Designing a nanobody against (+)-neomenthol dehydrogenase

The surface our nanobody covers is made of two helix ends, a loop carrying a methionine and a glutamate, and a few neighbouring residues. It belongs to (+)-neomenthol dehydrogenase from fabids, and the sequence here may be just one domain of that enzyme. All the structures and effects that follow come from computation, not experiment.

The target sequence: MHRWGSKETVVVVTGGNRGIGFEICRQLAGHGVTVVLTSRDESVGVESAKVLQEGGLMEVACHQLDILDPSSINQFADWLKENYGGLDILVSF

The starting nanobody: DVQLVESGGGLVQPGGSLRLSCAASESISSVPRMAWYRQGPGEQRELVAVIHDNGIANYADSVKGRFTISRDNAKNMVYLLMSNLRPEDTAVYYCNRRRAAPWGQGTQVTVSS

A model of the two together, with the target as the first chain:
Amino acid sequence: MHRWGSKETVVVVTGGNRGIGFEICRQLAGHGVTVVLTSRDESVGVESAKVLQEGGLMEVACHQLDILDPSSINQFADWLKENYGGLDILVSF
Amino acid sequence: DVQLVESGGGLVQPGGSLRLSCAASESISSVPRMAWYRQGPGEQRELVAVIHDNGIANYADSVKGRFTISRDNAKNMVYLLMSNLRPEDTAVYYCNRRRAAPWGQGTQVTVSS
Repeated sequence: MHRWGSKETVVVVTGGNRGIGFEICRQLAGHGVTVVLTSRDESVGVESAKVLQEGGLMEVACHQLDILDPSSINQFADWLKENYGGLDILVSF
Repeated sequence: DVQLVESGGGLVQPGGSLRLSCAASESISSVPRMAWYRQGPGEQRELVAVIHDNGIANYADSVKGRFTISRDNAKNMVYLLMSNLRPEDTAVYYCNRRRAAPWGQGTQVTVSS
């Protein structure tokens, strides 16, 4: 059995609440990668992350992010630094 | 960083139970998830259980149905209730918010007849 994240690899996925972004979150977290699922709408992101967590995925969190809104970006960056120390990979759609 | 102190380990017979405690030096209410890890002799640390800030818990396949993680944000505590313990559960157990964060000293659990 291999171990993804023998150090905590952190992947941020924009638009992780639907479509290809959601599936990427599911597959990465299934391999033990820490995934931060982001969405423009906080409530939709929370629900999407909840679905993945209820499916048994141990490494999923979520946060609101609108890449067109500087205030949203700053709040997300602060939260990300505080809780994860930053990110290793960004997946943007 | 938040300091974490693990306790509750000990020597127990196969089939026995233990409850591990993790006391945090600061509030953990805003931490996205807390976790228990373990490191057996000659092994790397492995993730055992997580508890998310929405209350959902997840477990490694090796401990599902036997271990229960919980958190008490008011007391800044995280718990791991371990039941039906097996010799392969022998390890030093650590709580942490993420693998890259500073580690506490851990608490030794030894399952042996």

Numbering runs sequentially along each chain and follows no antibody scheme. In the binder's first binding loop, CDR1, Pro32 rests on target Trp79, Asn83 and Tyr84, while Arg33 pairs with target Glu59. CDR2 covers the target from Lys50 to Met58, and CDR3 reaches target Glu8, Glu82 and Asn83. We compare each variant with the baseline, the best design so far.

How would alanine in place of Ile56 in CDR2, together with tyrosine in place of Arg98 in CDR3, change the interaction with the target?

Prediction: It would weaken it. Binder Ile56 lies against target Lys50, Gln53 and Glu54, whereas alanine reaches only Gln53. Binder Arg98 hydrogen-bonds to the backbone of target Asn83, but in a shifted pose the tyrosine meets target Met58 and Glu59 instead. We cannot tell which substitution is responsible for the decline.

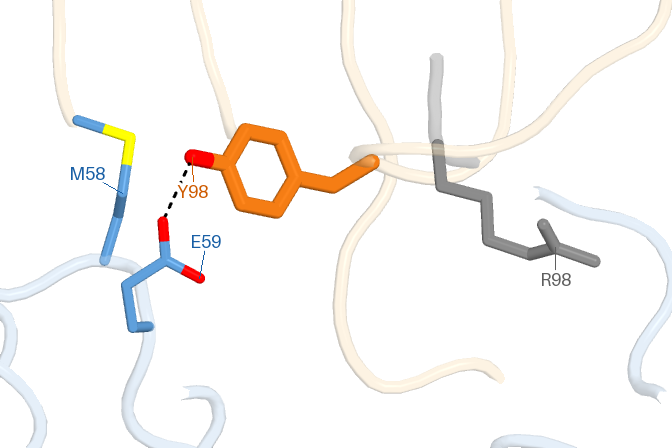
Tyrosine in place of Arg98 near target Met58 and Glu59, with the old binder laid onto the new pose; in close-ups the old side chain is gray, the new one orange and target residues blue. Only one of the repeated predictions is pictured each time, with dashes for its possible hydrogen bonds; the text goes by what most predictions agree on, which may be fewer bonds.

Does leucine in place of Arg98, on its own, leave binding better or worse than the baseline?

Prediction: Worse. Leucine still touches target Asn83, but its hydrocarbon side chain cannot supply the hydrogen bond to that residue's backbone. Losing the bond is the likely cost.

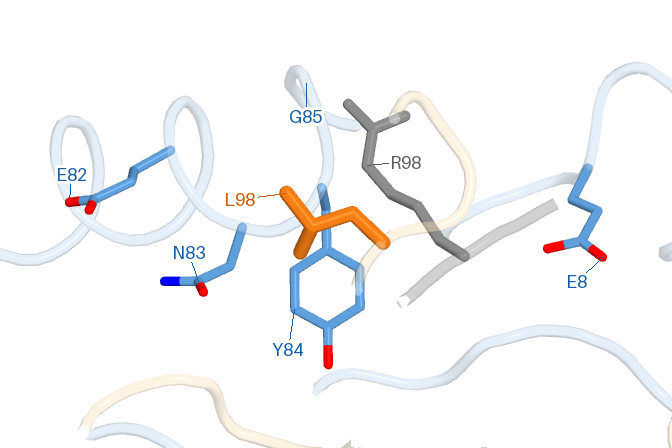
Leucine in place of Arg98, with target Glu8 and Glu82 through Gly85.

Consider valine in place of Arg33 in CDR1 and tryptophan in place of Arg99 in CDR3. Are they worth making?

Prediction: Probably not; binding is expected to fall. Valine gives up the salt bridge to target Glu59, and tryptophan settles on target Asn83 and Tyr84, leaving behind a backbone hydrogen bond to Glu8. The binder shifts and its Arg98 picks up target Glu59, apparently without making up the difference.

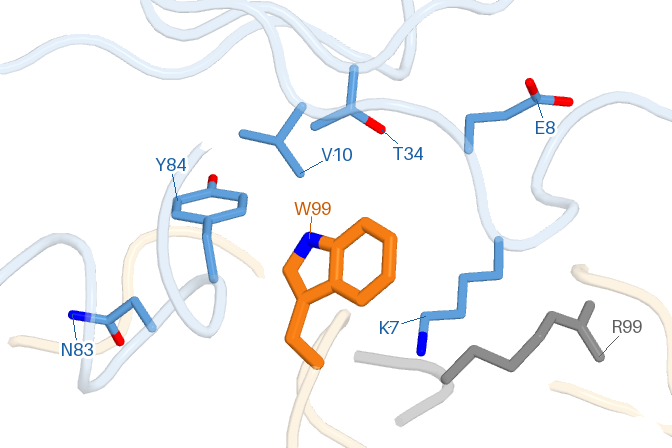
Tryptophan in place of Arg99 near target Glu8, Asn83 and Tyr84, with the old binder laid onto the new pose.

What would arginine in place of His52 in CDR2, with glycine in place of Ala100 in CDR3, do to the interaction?

Prediction: It likely wouldn't change it. Arginine stays against target Gln53 and exchanges histidine's hydrogen bond to it for bonds to the backbone of target Leu57, Met58 and Val60. Glycine loses only a faint contact with target Glu8. Gains and losses may cancel, and we keep the baseline.

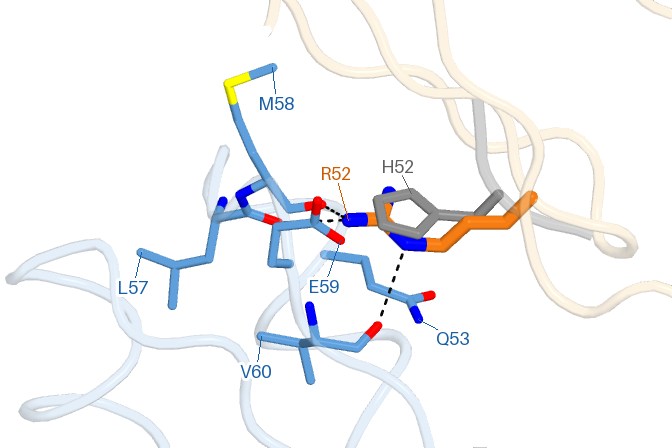
Arginine in place of His52, with target Gln53 and Leu57 through Val60.

Can you tell me whether asparagine in place of Arg97 in CDR3 makes binding better or worse?

Prediction: Neither; modelled binding looks about equal. The hydrogen bond to the backbone of target Glu82 goes, and asparagine merely grazes target Asn83. Either that bond matters little, or a new contact between binder Arg99 and target Tyr84 offsets it.

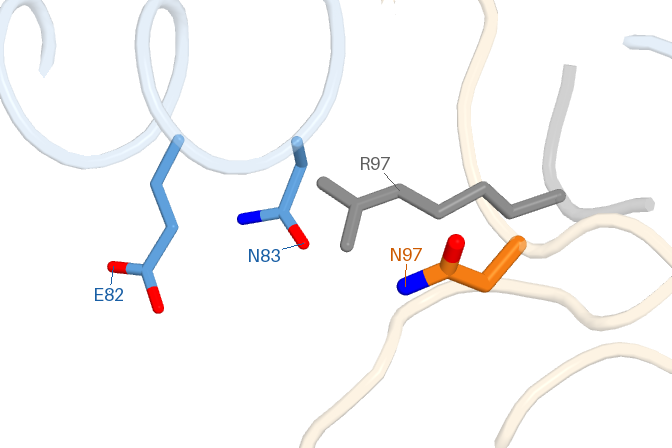
Asparagine in place of Arg97, beside target Glu82 and Asn83.

Is it worth putting asparagine in place of Val31 in CDR1 along with tyrosine in place of Arg98?

Prediction: Probably not; binding is predicted to fall sharply. In the baseline, binder Val31 brushes target Asn83 and binder Arg98 bonds to its backbone. The variant cannot be placed reliably on the target, so we have no new contacts to explain the loss. Both variants with tyrosine at 98 fare badly, though neither tests it alone.

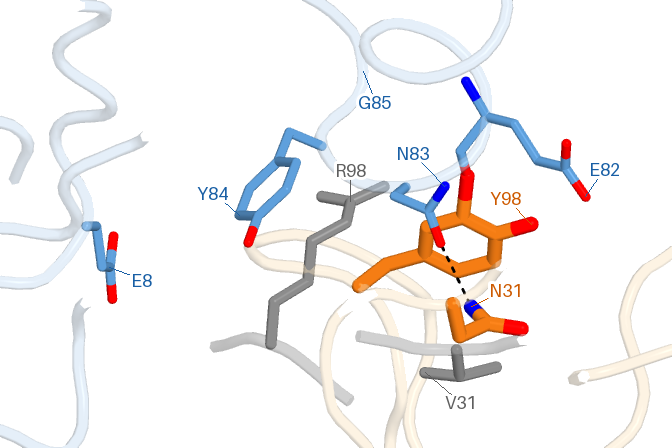
Tyrosine in place of Arg98 and asparagine in place of Val31, with target Glu8 and Glu82 through Gly85.

How would the interaction respond to threonine in place of Ser30 and leucine in place of Pro32, both in CDR1?

Prediction: It would weaken. Proline fits against target Trp79, Asn83 and Tyr84, while leucine keeps only Trp79. Threonine loses serine's light touch on target Asn83. Proline rings often sit well on aromatic side chains, so the lost fit is a plausible cause, although the paired substitutions leave that unproven.

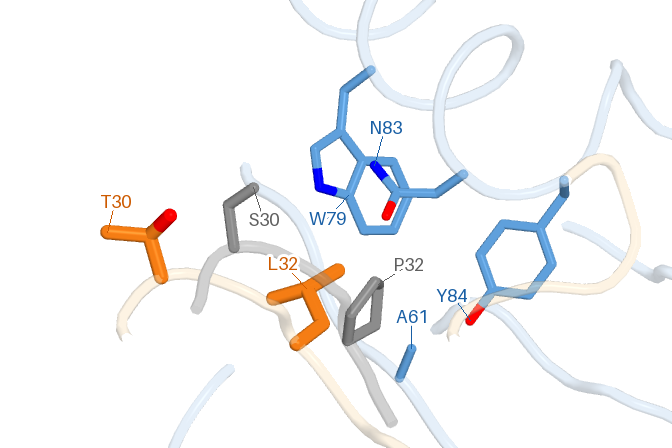
Leucine in place of Pro32 and threonine in place of Ser30, with target Ala61, Trp79, Asn83 and Tyr84.

With lysine in place of Asn58 in CDR2, is binding better or worse than the baseline?

Prediction: Far worse. Binder Asn58 hydrogen-bonds to the backbone of target Gln53 and nestles against target Gly56 and Met58. No dependable pose emerges with lysine, so we can only infer that a long, charged side chain suits this close approach less than a short amide does.

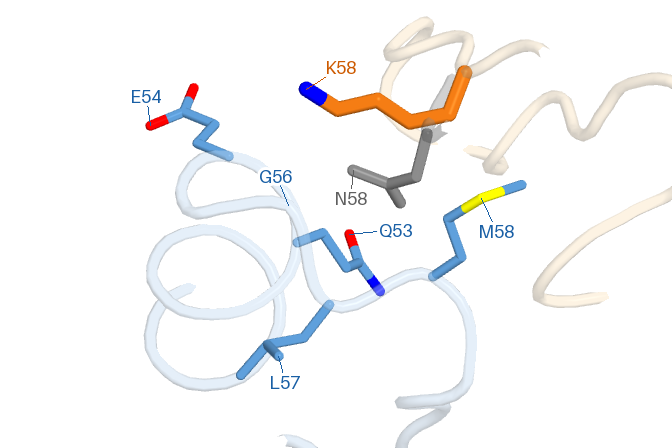
Lysine in place of Asn58, with target Gln53, Gly56 and Met58.

What about asparagine in place of His52: is that worth doing?

Prediction: Probably not; a large drop in binding is expected. Histidine both leans on target Gln53 and hydrogen-bonds to it, and with asparagine the binder's placement becomes uncertain. Since the variant with arginine here holds level, the position may need a side chain large enough to fill the space.

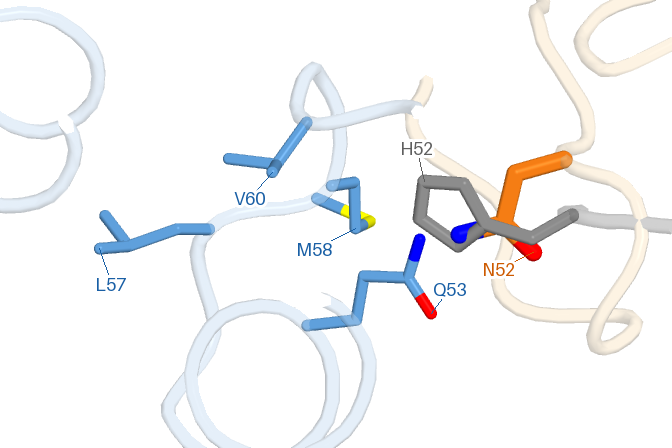
Asparagine in place of His52, with target Gln53, Leu57, Met58 and Val60.

How would asparagine in place of Arg98 change the interaction?

Prediction: It would probably stay as it is. Asparagine keeps both the contact with target Asn83 and the hydrogen bond to its backbone. Set beside the leucine variant, this suggests that hydrogen bonding matters more here than positive charge. The starting design is still our baseline.

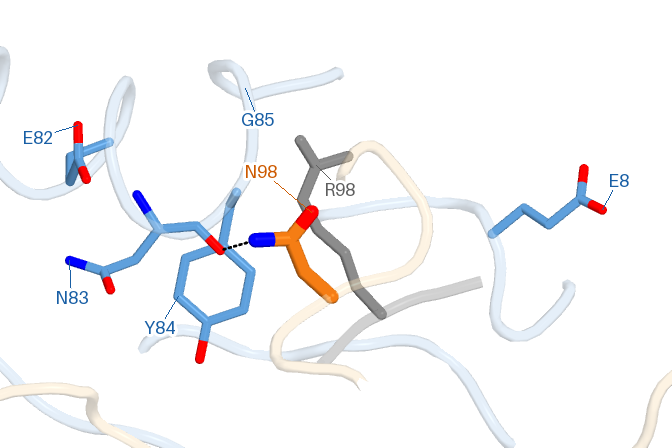
Asparagine in place of Arg98, with target Glu8 and Glu82 through Gly85.

Do glycine in place of Ser30 and valine in place of Ile56 leave binding better or worse?

Prediction: Better. Valine preserves isoleucine's contacts with target Lys50, Gln53 and Glu54, and glycine only skims target Trp79 and Asn83. Elsewhere, binder Arg97 gains a salt bridge to target Glu82, while binder Asn58 loses touch with target Gly56. Glycine's flexibility might help CDR1 settle, but neither substitution can claim the credit alone. Both enter the baseline.

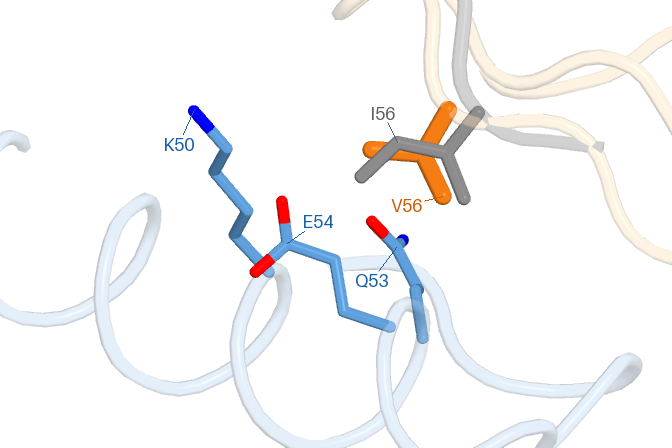
Valine in place of Ile56, with target Lys50, Gln53 and Glu54.

Take tyrosine in place of Asn54 and arginine in place of Asn58, both in CDR2. Is the pair worthwhile?

Prediction: Probably not; computed binding falls steeply. Both asparagines hydrogen-bond to target Gln53, and the variant has no trustworthy pose to show what replaces those bonds. The result echoes lysine at binder position 58, though the bulky tyrosine may contribute too.

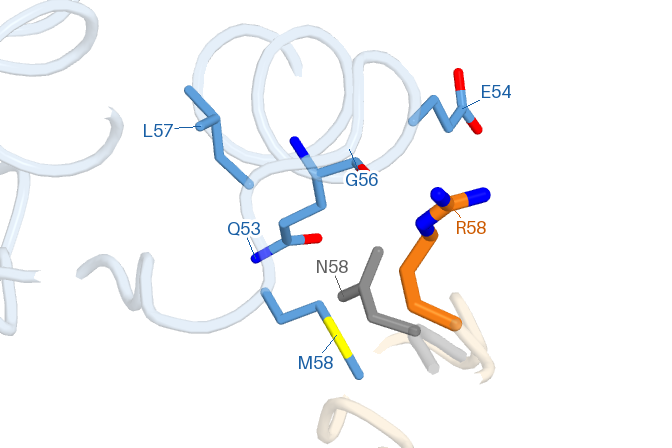
Arginine in place of Asn58, with target Gln53, Gly56 and Met58.

What would methionine in place of Val31 do to the interaction?

Prediction: Likely nothing. Either side chain makes only glancing contact with target Asn83, so the extra length seems to find nothing useful to hold. Valine stays.

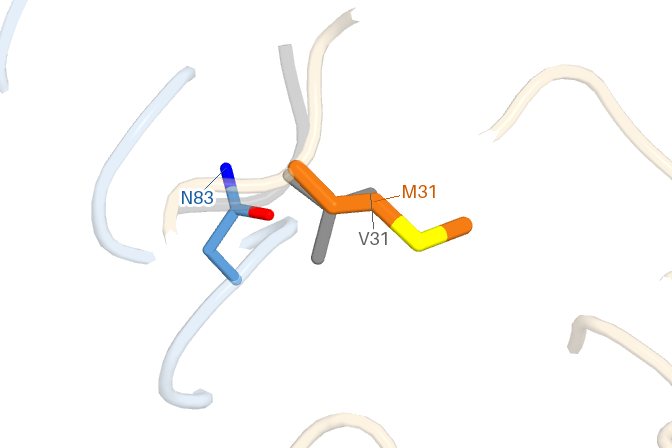
Methionine in place of Val31, beside target Asn83.

Is binding better or worse than the baseline with serine in place of Asn54?

Prediction: Better. Serine keeps the hydrogen bond to target Gln53 with a shorter side chain. Binder His52 now meets target Met58 and binder Asn58 regains target Gly56, although the salt bridge from binder Arg97 to target Glu82 goes. The smaller residue may let CDR2 sit more snugly, and we carry it forward.

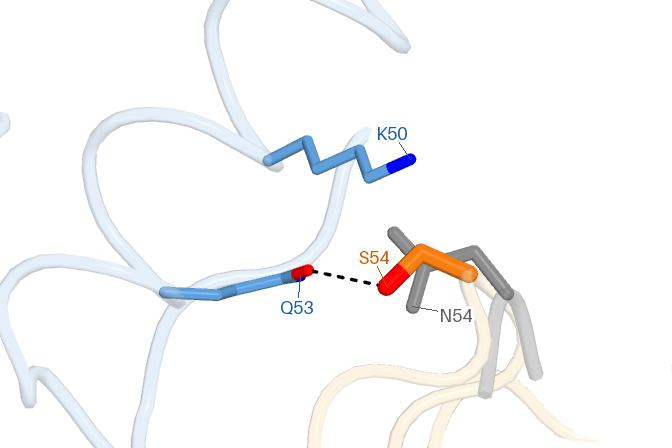
Serine in place of Asn54, with target Lys50 and Gln53.

Would it pay to put threonine in place of Val50 in CDR2?

Prediction: Probably not; binding is predicted to decline. Both residues touch target Met58, but threonine swaps a methyl group for a hydroxyl, presumably a poorer partner for a greasy methionine. Binder His52 also trades its contact with that methionine for a hydrogen bond to the backbone of target Val60.

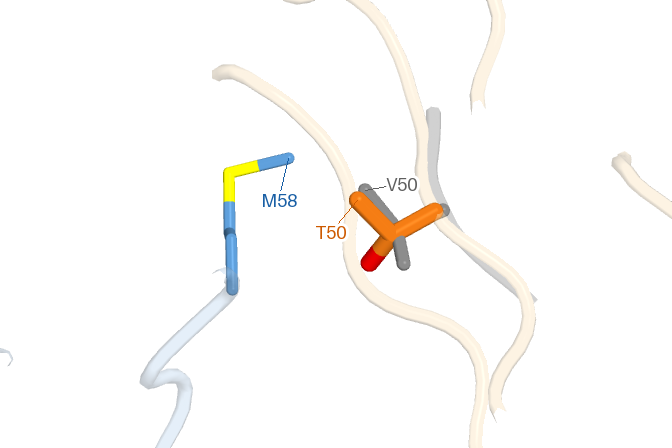
Threonine in place of Val50, beside target Met58.

How would tryptophan in place of Val50, with arginine in place of Val56, change the interaction?

Prediction: It would weaken it greatly. Binder Val50 rests on target Met58, and binder Val56 on target Lys50, Gln53 and Glu54. Two much larger side chains could crowd this face, but without a reliable pose we cannot confirm that, and their effects are not separated.

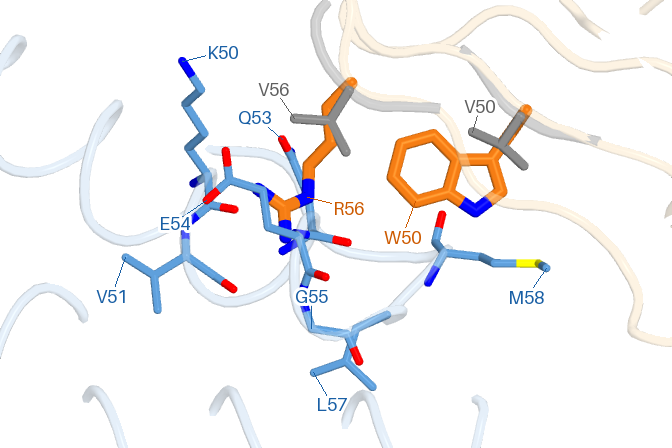
Arginine in place of Val56 and tryptophan in place of Val50, laid onto the earlier design's pose near target Lys50, Gln53, Glu54 and Met58.

Can you tell me whether threonine in place of Val56 leaves binding better or worse?

Prediction: Worse. Threonine holds on to target Gln53 and Glu54 but loses Lys50, and binder Asn58 slips off target Gly56. Valine and threonine are close in size, so polarity is the likely issue. Even charged and polar target side chains have carbon stems that a nonpolar group can lie against.

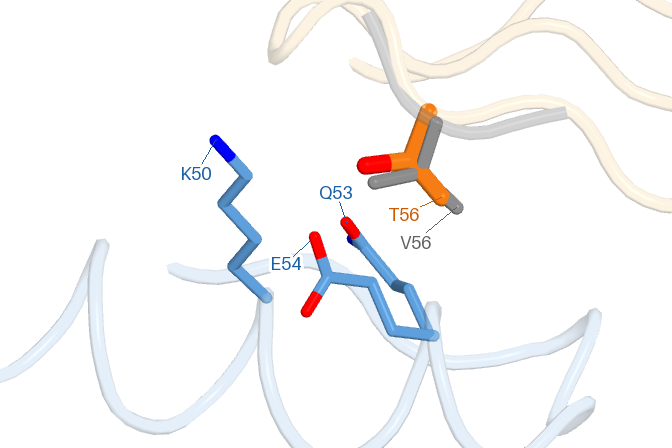
Threonine in place of Val56, with target Lys50, Gln53 and Glu54.

Think about serine in place of Arg33. Is it worth it?

Prediction: Probably not; weaker binding is expected. Arginine forms a salt bridge with target Glu59 and a hydrogen bond to the backbone of target Met58, whereas serine makes no lasting contact. Binder Arg98 again takes over target Glu59, and again this appears insufficient.

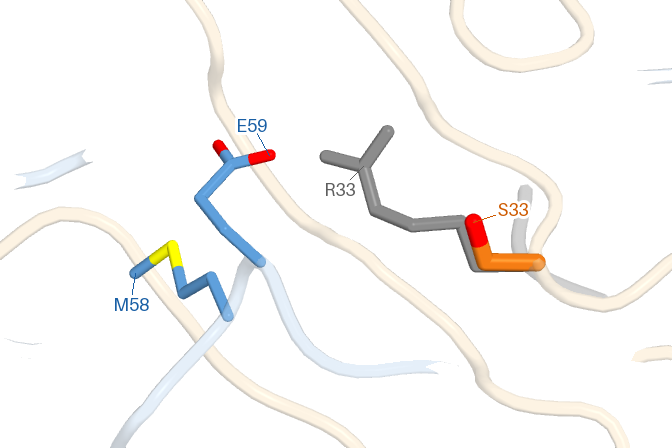
Serine in place of Arg33, with target Met58 and Glu59.

How would phenylalanine in place of His52 change the interaction?

Prediction: It would strengthen it. Phenylalanine gives up the hydrogen bond to target Gln53 but still lies against Gln53 and Met58, and binder Asn58 gains a bond to the backbone of target Leu57. Together with the arginine and asparagine variants, this suggests that filling the space matters more than histidine's hydrogen bond. Phenylalanine joins the baseline.

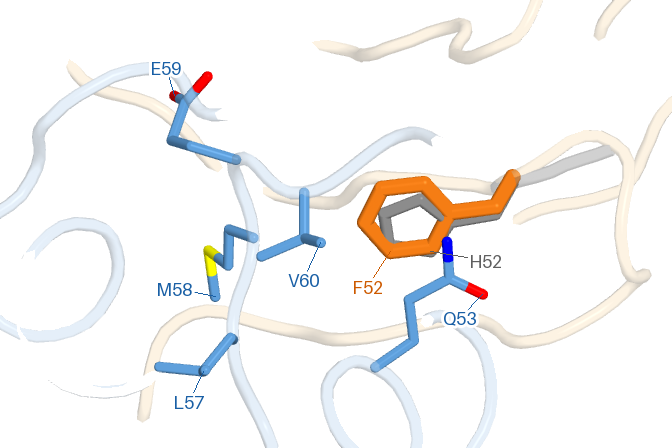
Phenylalanine in place of His52, with target Gln53 and Leu57 through Val60.

That variant is the best overall, predicted to bind far better than the start. It carries glycine in place of Ser30, phenylalanine in place of His52, serine in place of Asn54 and valine in place of Ile56, and its interface is modelled with confidence.

The final sequence: DVQLVESGGGLVQPGGSLRLSCAASESISGVPRMAWYRQGPGEQRELVAVIFDSGVANYADSVKGRFTISRDNAKNMVYLLMSNLRPEDTAVYYCNRRRAAPWGQGTQVTVSS

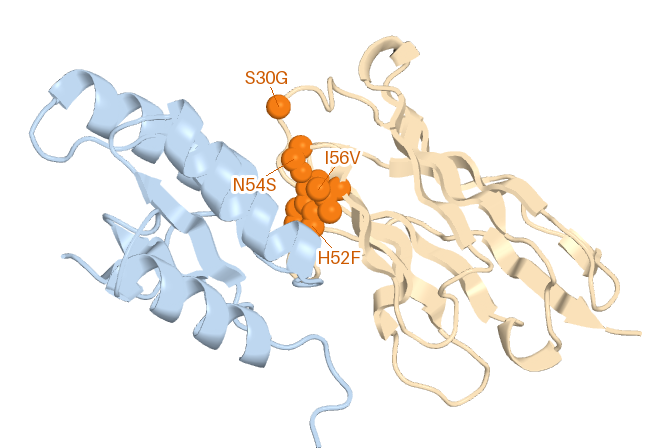
The whole final complex, with the target pale blue, the binder pale orange and the side chains that differ from the start as orange spheres.

So what does this target want from a binder? The predictions favor nonpolar cover for target Met58, supplied by binder Val50 and Phe52 alongside the framework residue Leu47. Along the neighbouring target helix, they favor a compact nonpolar residue at binder position 56, a small hydrogen-bonding one at 54, and asparagine at 58 to meet the target's backbone.

Across the rest of the site, they favor arginine at binder position 33 facing target Glu59, and a side chain at 98 that can hydrogen-bond to the backbone of target Asn83, as arginine and asparagine do. Binder Pro32 probably belongs against target Trp79 and Tyr84, though that evidence comes from a double substitution. Binder positions 31 and 97 each tolerate the one substitution tried there alone.

The predictions argue against threonine at binder positions 50 and 56, a short residue at 33, asparagine at 52, leucine at 98, long positive side chains at 58, and bulky residues at 50 and 56 together. What they favor in CDR2 is modest adjustment of size and polarity that preserves its contacts with target Gln53 and Met58.